# Side-chain swaps in a minibinder against MsrA

The target is bacterial peptide methionine sulfoxide reductase MsrA.

Target sequence: MKEIYLAGGCFWGLEKYLSGIPGVLETQAGYANGRSLNPTYEEVCHENTGHAETVRVRYDPERLSLKRLLELYFMAIDPTSMNRQGGDRGSQYRTGIYATDPKDLEEARRFIEQRGPEFQRPIAVEVLPLKNYAPAEAYHQKYLDKNPGGYCHISPDKFRLAREG

Starting minibinder sequence: QRFRFTAEDRELLREFRRLLAERGIRISPQSLARDAQFRLHVALQDPEFLASVSLATLERLRRLHERQDRRFAARFQ

The two are predicted to dock like this:
Amino acid sequence: MKEIYLAGGCFWGLEKYLSGIPGVLETQAGYANGRSLNPTYEEVCHENTGHAETVRVRYDPERLSLKRLLELYFMAIDPTSMNRQGGDRGSQYRTGIYATDPKDLEEARRFIEQRGPEFQRPIAVEVLPLKNYAPAEAYHQKYLDKNPGGYCHISPDKFRLAREG
Amino acid sequence: QRFRFTAEDRELLREFRRLLAERGIRISPQSLARDAQFRLHVALQDPEFLASVSLATLERLRRLHERQDRRFAARFQ
Repeated sequence: MKEIYLAGGCFWGLEKYLSGIPGVLETQAGYANGRSLNPTYEEVCHENTGHAETVRVRYDPERLSLKRLLELYFMAIDPTSMNRQGGDRGSQYRTGIYATDPKDLEEARRFIEQRGPEFQRPIAVEVLPLKNYAPAEAYHQKYLDKNPGGYCHISPDKFRLAREG
Repeated sequence: QRFRFTAEDRELLREFRRLLAERGIRISPQSLARDAQFRLHVALQDPEFLASVSLATLERLRRLHERQDRRFAARFQ
């Protein structure tokens, strides 16, 4: 089982999208790479803590490669947007790939370099070591499973792409 | 296909924001649709909030919540 941390706007939609990918075993919404260790939702929203809303993804590398996971992730986000996804503005909605394994970071950087020519603007997805991570409050976990009418920044047609793997 | 509030919905949300502020709760203006829906969902399950608002306002908030729920739920069917 491998683990990677993906930031891409509101983690409600991103968690729902990533959890539908064949080979993803577990997801968790949380806050990553900020200036403090255990922020609350309120602090992230209002106190400029520097955390990104992030989804921890645990996946089976024999069923889902990191490259394929990142391809699907790029389909759900705007990879050239700075500190904004959909209607959500702020540094907590920035895009990023965070990992503890240097080999995963190297693979992610190569992935971004190879895809650069596909976009008219520079790719804004950061690739960084995971500095810190805290799970989000229980209300936020699997939010769109619990609340199908909930806000989602990801277009509905994208969820079919995720399920098809 | 971002969710967008109508003018009537925005007026109701301004009222809701004022009610939340009396309790020290802030809605993020940078993510209004997301955070307002979160706060609405929590408030409609909170007995103290329910007791503190008029029945007319509560009915309007419940209808807003139901419209959002129906609109977005269809995308997963």

All structures and outcomes described here are computed predictions, and none has been measured by experiment.

1. The F72N swap is predicted to destabilize binding. Phe72, in binder helix 4, rests against the target's loop residues Gly149 and Gly150, whereas the asparagine variant has no reliable bound arrangement. Glycines leave their backbone exposed, and a flat ring probably covers it better than a small amide does. Phe72 stays.

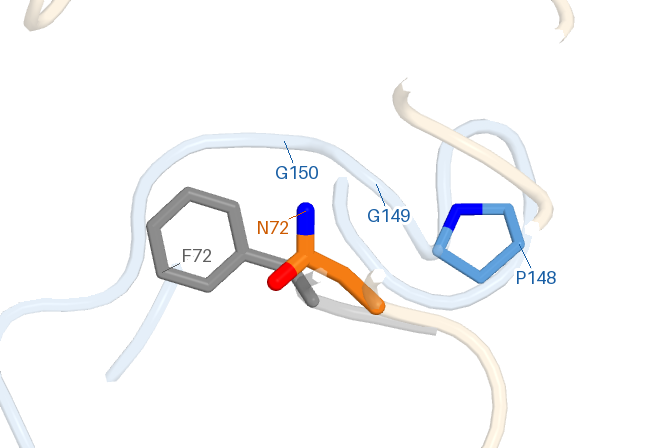
F72N beside target Pro148, Gly149 and Gly150, with the old side chain in gray, the new one in orange and target residues in blue. Only one of the repeated predictions is pictured each time, with dashes for its possible hydrogen bonds; a bond that most other predictions lack is treated as absent in the text.

2. Under S31V, the modelled interaction with the target is essentially unaffected. Ser31, in binder helix 2, hydrogen-bonds to target Asp88 and Tyr93, while valine lacks the hydroxyl and finds no lasting partner. The binder also loses the contacts of Gln30 with target Arg89 and of Ala33 with target Tyr151. New contacts may compensate, since binder Gln37 reaches target Gly149 and binder Phe38 engages target Tyr143. The swap is not adopted.

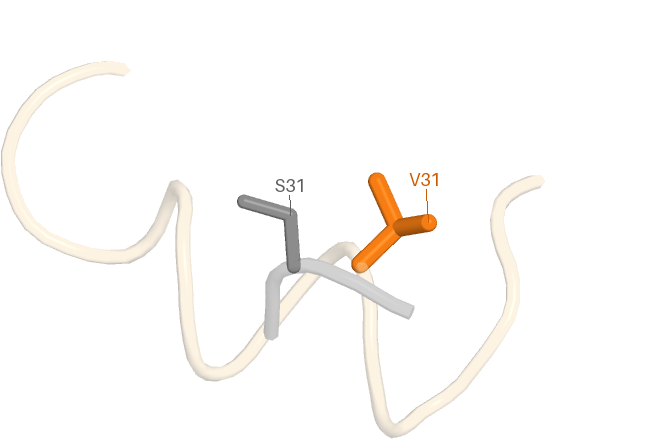
S31V, with the old binder laid onto the new pose and no target residue near enough to draw.

3. With R26Y, the binder's predicted hold on the target is looser. Arg26 lies in a binder loop against target His46, and the tyrosine variant cannot be placed with confidence. A rigid, neutral ring may suit this spot less well than a flexible, positive chain. The starting design is retained.

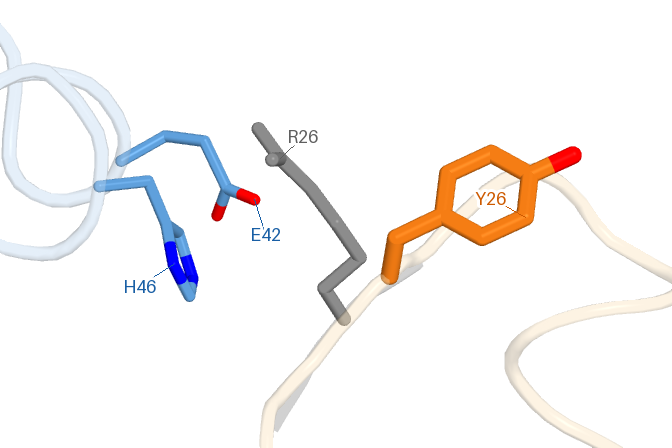
R26Y near target Glu42 and His46.

4. Compared with the best design so far, Q37Y/H41W is expected to bind worse. In binder helix 2, Gln37 lies against target Gly150 and Tyr151 and hydrogen-bonds to the latter's backbone, while His41 only grazes target Asn147. The larger rings may crowd this target loop, but the variant's placement is uncertain and their effects cannot be separated. Neither is kept.

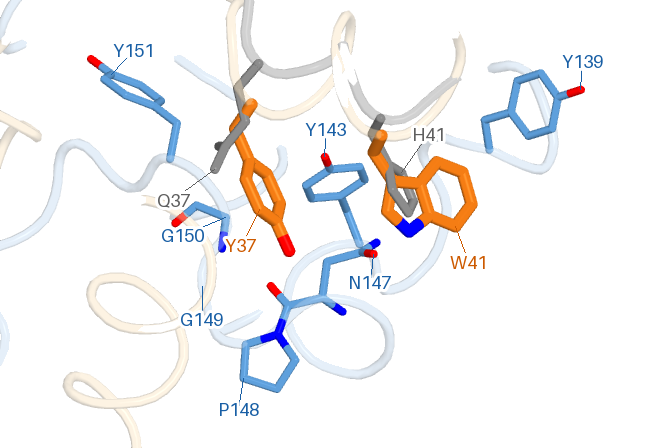
Q37Y/H41W with target Tyr139, Tyr143 and the loop from Asn147 to Tyr151.

5. F38H is computed to be destabilizing for binding. Phe38, in binder helix 2, sits among the target's Trp12, Tyr41, Tyr139 and His140. With histidine, no dependable complex emerges. The smaller, more polar ring presumably fills this aromatic pocket less well and is harder to strip of water. Phenylalanine remains.

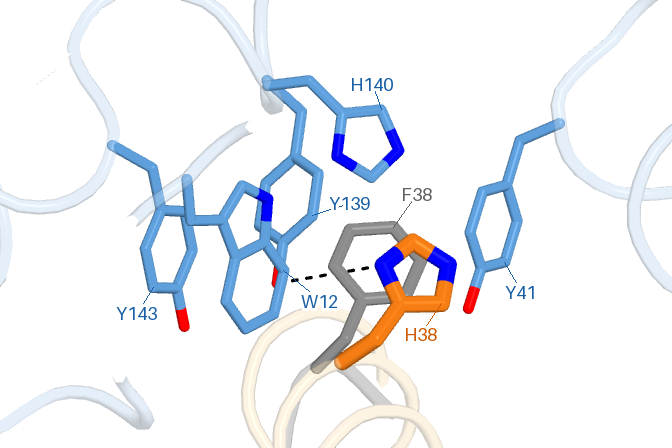
F38H among target Trp12, Tyr41, Tyr139, His140 and Tyr143.

6. In the Q37H variant, interaction with the target is predicted to be disfavoured. The amide of binder Gln37 bonds to the backbone of target Tyr151, and histidine's stiffer ring may be unable to present its polar atoms as suitably. The new contacts are too uncertain to confirm this, and the swap is dropped.

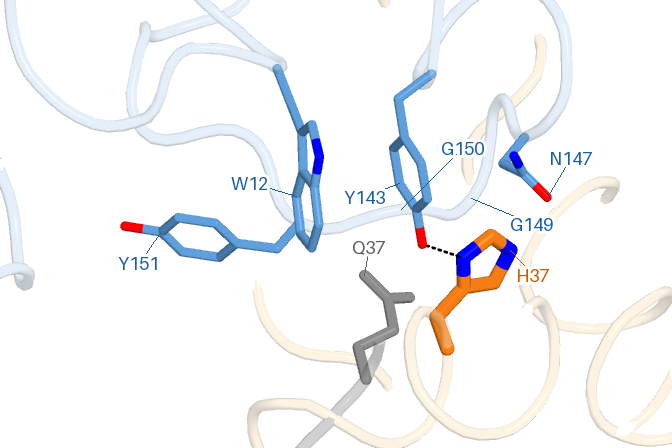
Q37H with target Trp12, Tyr143, Asn147, Gly149, Gly150 and Tyr151.

7. Q68T loosens the binder's modelled hold. Gln68, in binder helix 4, only brushes target Gly149, yet the threonine variant has no well-defined position on the target. So slight a contact does not explain the result, although β-branched threonine may be less suited to the helix itself. Gln68 is kept.

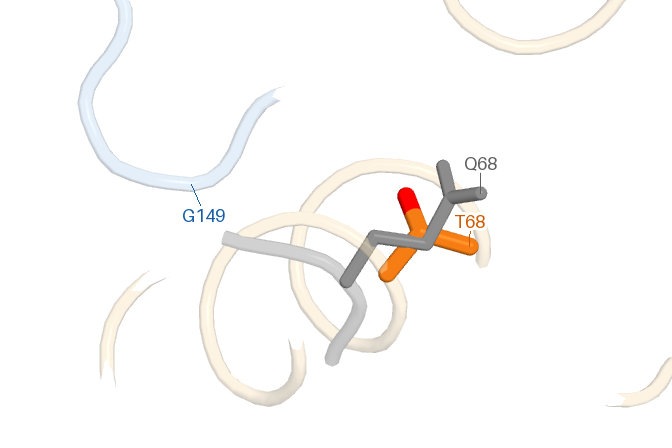
Q68T beside target Gly149.

8. Against the best design so far, still the starting sequence, D35N is predicted to bind worse. Asp35, in binder helix 2, hydrogen-bonds to target Tyr41, and the variant gives no trustworthy geometry for comparison. Asparagine is nearly the same size, which suggests that the charge matters, perhaps because a carboxylate accepts that bond more strongly. Asp35 stays.

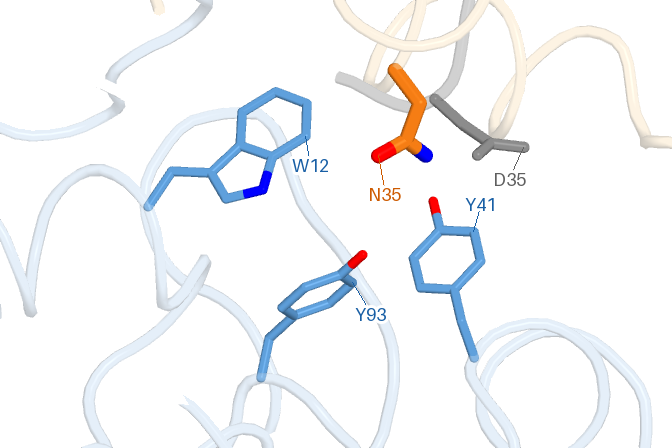
D35N near target Trp12, Tyr41 and Tyr93.

9. H41Y is predicted to be strongly stabilizing for binding. Where binder His41 hardly reaches target Asn147, tyrosine lies against the target's Tyr139, Tyr143 and Asn147. The longer aromatic side chain seems to fill the gap between binder helix 2 and these residues, with a hydroxyl that tolerates polar surroundings. Binder Arg39 also gains contact with the target's own Tyr41, although the hydrogen bonds from binder Ser31 to target Asp88 and from binder Arg75 to the backbone of target Pro148 disappear. H41Y is carried forward.

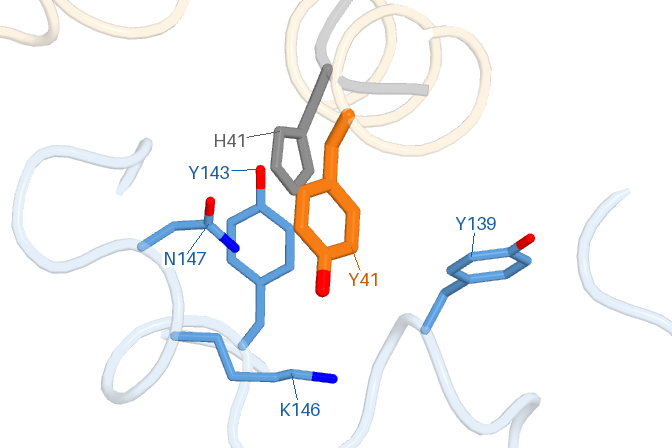
H41Y with target Tyr139, Tyr143, Lys146 and Asn147.

10. Under Q37M, the computed interaction is strongly disfavoured. Methionine has about the reach of binder Gln37 but cannot replace its hydrogen bond to the backbone of target Tyr151, and no convincing complex is found. Together with the histidine result, this suggests that the position prefers an amide. The H41Y design stands.

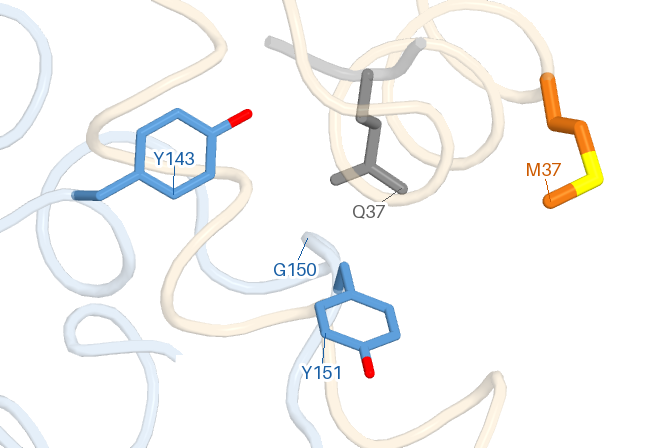
Q37M near target Tyr143, Gly150 and Tyr151.

11. With R39Y/H65F, the expected hold on the target is far looser. Arg39, in binder helix 2, forms a salt bridge with target Glu42 and leans on target Tyr41, while His65, in binder helix 4, skims target Asn147. Neither replacement can be located reliably. Loss of the charge pair is a plausible cause, but the trial does not isolate it. Both swaps are discarded.

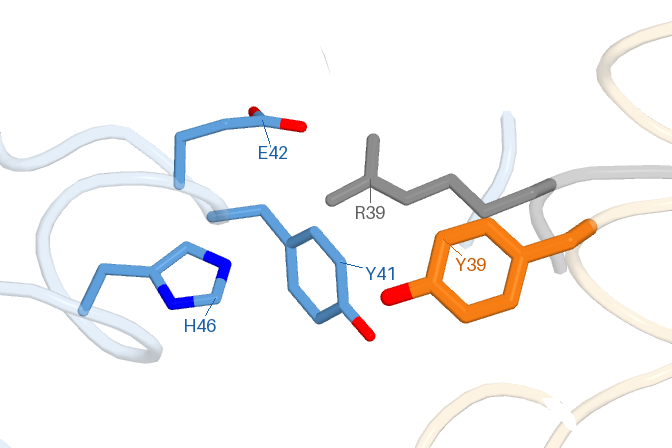
R39Y with target Tyr41, Glu42 and His46.

12. Relative to the best design so far, Q45N is predicted to bind far worse. Gln45, in binder helix 2, makes only marginal contact with target Tyr139, and the shorter asparagine makes none that persists. Binder Arg39, Tyr41 and Gln68 lose contact with target Tyr41, Tyr143 and Gly149, respectively, while binder Gln37 gains target Trp12 and binder Phe76 gains target Cys152. The local change hardly explains so large an effect, which may reflect a shift in how the binder sits. Gln45 remains.

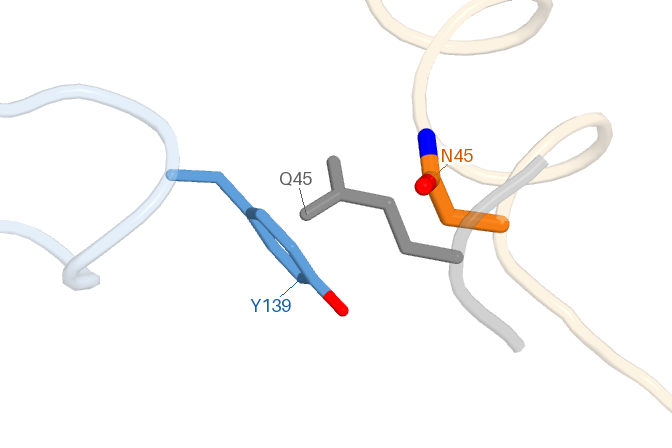
Q45N beside target Tyr139.

13. D69N is modelled as stabilizing for binding. Asp69, in binder helix 4, scarcely meets target Gly149, whereas asparagine hydrogen-bonds to that residue's backbone and settles against target Asn147 and Pro148. Unlike a carboxylate, an amide can donate a hydrogen bond, which probably suits this exposed backbone. Binder Arg75 regains its bond to target Pro148 but leaves Pro156. Binder Phe76 trades target Pro148 for Cys152 and bonds through its own backbone to target Arg163. D69N joins H41Y in the best design so far.

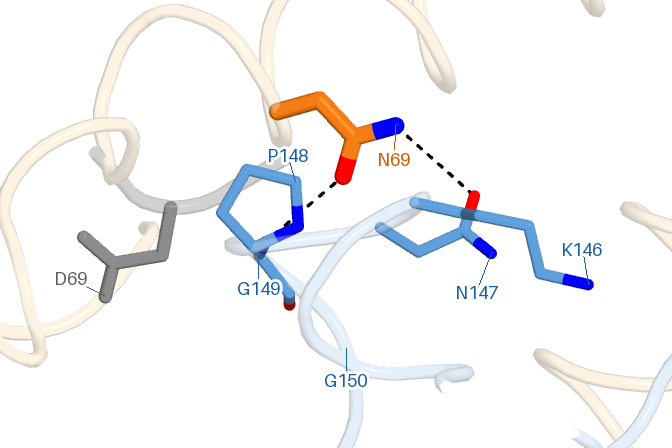
D69N alongside target residues Lys146 to Gly150.

14. Under S31R/Q37N, interaction with the target is predicted to be strongly favoured. Binder Ser31 touches target Asp88 and bonds to target Tyr93, while the longer arginine hydrogen-bonds to both Tyr41 and Tyr93 of the target. Binder Asn37 keeps an amide on a shorter chain, giving up target Tyr151 to bond with Tyr143 and rest on Gly149 and Gly150. Nearby, binder Arg34 gains a salt bridge with target Asp88, binder Asp35 meets target Trp12, and the backbone of binder Phe38 bonds to target Tyr143. Binder Arg26, Gln30 and Ala33 each give up an interaction. Helix 2 appears to settle into a better fit, though neither swap can be credited alone. Both are carried forward.

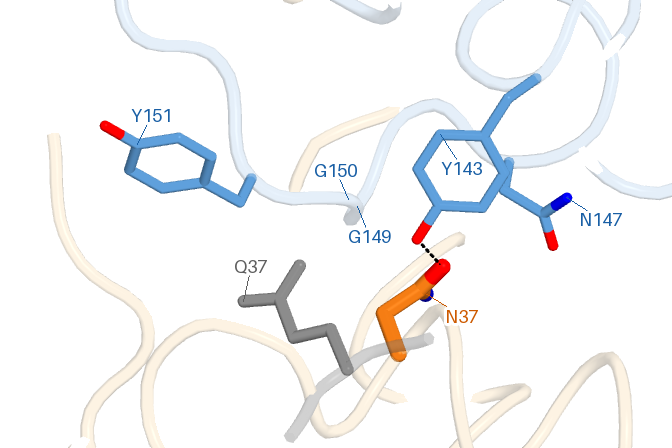
Q37N with target Tyr143, Asn147, Gly149, Gly150 and Tyr151.

15. N37H/Y41H makes the computed hold far looser. The binder loses the Asn37 amide that bonds to target Tyr143 and the Tyr41 ring that covers target Tyr139, Tyr143 and Asn147, and its position becomes uncertain. Histidine is also the poorer option at each site in the earlier single swaps, so both changes may contribute. Neither is retained.

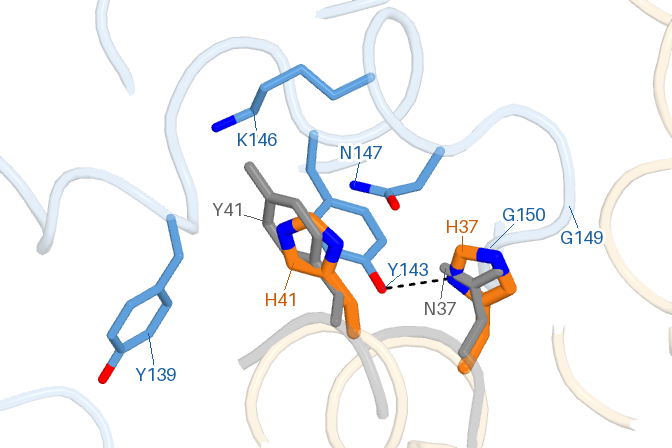
N37H/Y41H with target Tyr139, Tyr143, Lys146, Asn147, Gly149 and Gly150.

16. Compared with the best design so far, V42W/Q45Y is expected to bind far worse. In binder helix 2, Trp42 touches target Tyr139 as valine does, while Tyr45 loses glutamine's faint contact with it. Binder Arg31 loses its bonds to target Tyr41 and Tyr93, and binder Arg34 leaves target Tyr151. The added bulk may displace the helix, though either swap could be responsible. Both are set aside.

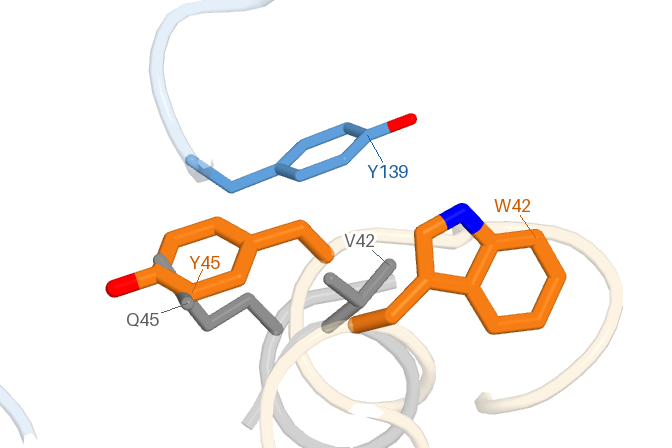
V42W/Q45Y beside target Tyr139.

17. R34E/F38Y is predicted to be strongly destabilizing for binding. Arg34, in binder helix 2, pairs with target Asp88 and lies against target Tyr151, whereas glutamate has no stable partner. Binder Tyr38 keeps phenylalanine's contacts and adds target Tyr41. Binder Asn37 and Tyr41 gain bonds to target Gly150 and Lys146, respectively, but binder Arg31 loses its tyrosine bonds and binder Asp35 leaves target Trp12. Charge reversal near Asp88 seems the likelier cause, although it is not tested alone. Neither swap is kept.

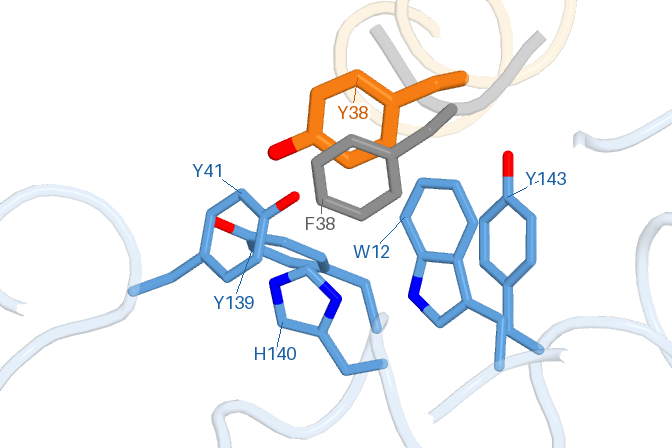
F38Y among target Trp12, Tyr41, Tyr139, His140 and Tyr143.

The best design overall is that of trial 14, carrying S31R/Q37N/H41Y/D69N. It is predicted to bind far better than the start, and its interface is modelled with confidence.

Final sequence: QRFRFTAEDRELLREFRRLLAERGIRISPQRLARDANFRLYVALQDPEFLASVSLATLERLRRLHERQNRRFAARFQ

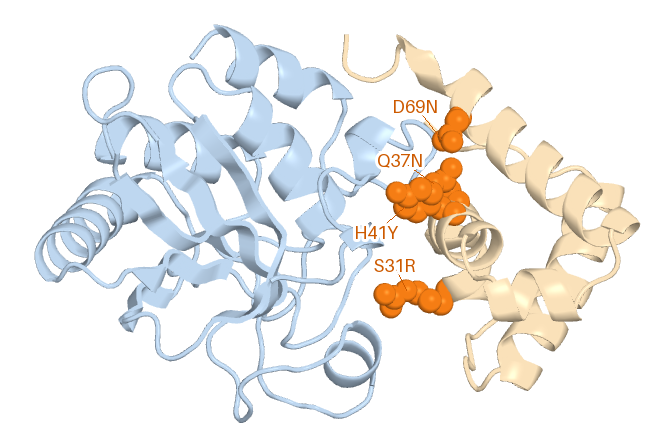
The whole final complex, with the target in pale blue, the binder in pale orange and the side chains that differ from the start as orange spheres.

The predictions favour a binder whose helix 2 brings aromatic rings to the target's aromatic surface: Phe38 against target Trp12, Tyr139, His140 and Tyr143, and Tyr41 against target Tyr139, Tyr143 and Asn147. Around these rings, binder Arg34 and Arg39 pair with target Asp88 and Glu42, and binder Arg31 bonds to target Tyr41 and Tyr93, although each arginine is tested only in a double swap. Aspartate is preferred to asparagine at binder position 35.

Along the target loop from Asn147 to Gly150, the predictions favour amides at binder positions 37 and 69 and a flat ring at 72. Binder His65 and Arg75 add hydrogen bonds to this loop, and binder Phe76 rests against target Lys16, Leu144, Cys152 and Phe159.

The changes to avoid, by the same predictions, are histidine at binder positions 37, 38 and 41, methionine at 37, asparagine at 72 and tyrosine at 26. Double swaps also argue, less directly, against removing the positive charge at 34 or 39 and against bulky rings at 42 and 45. Even the lightly engaged binder Gln45 and Gln68 are best retained, since a shorter side chain at either weakens predicted binding.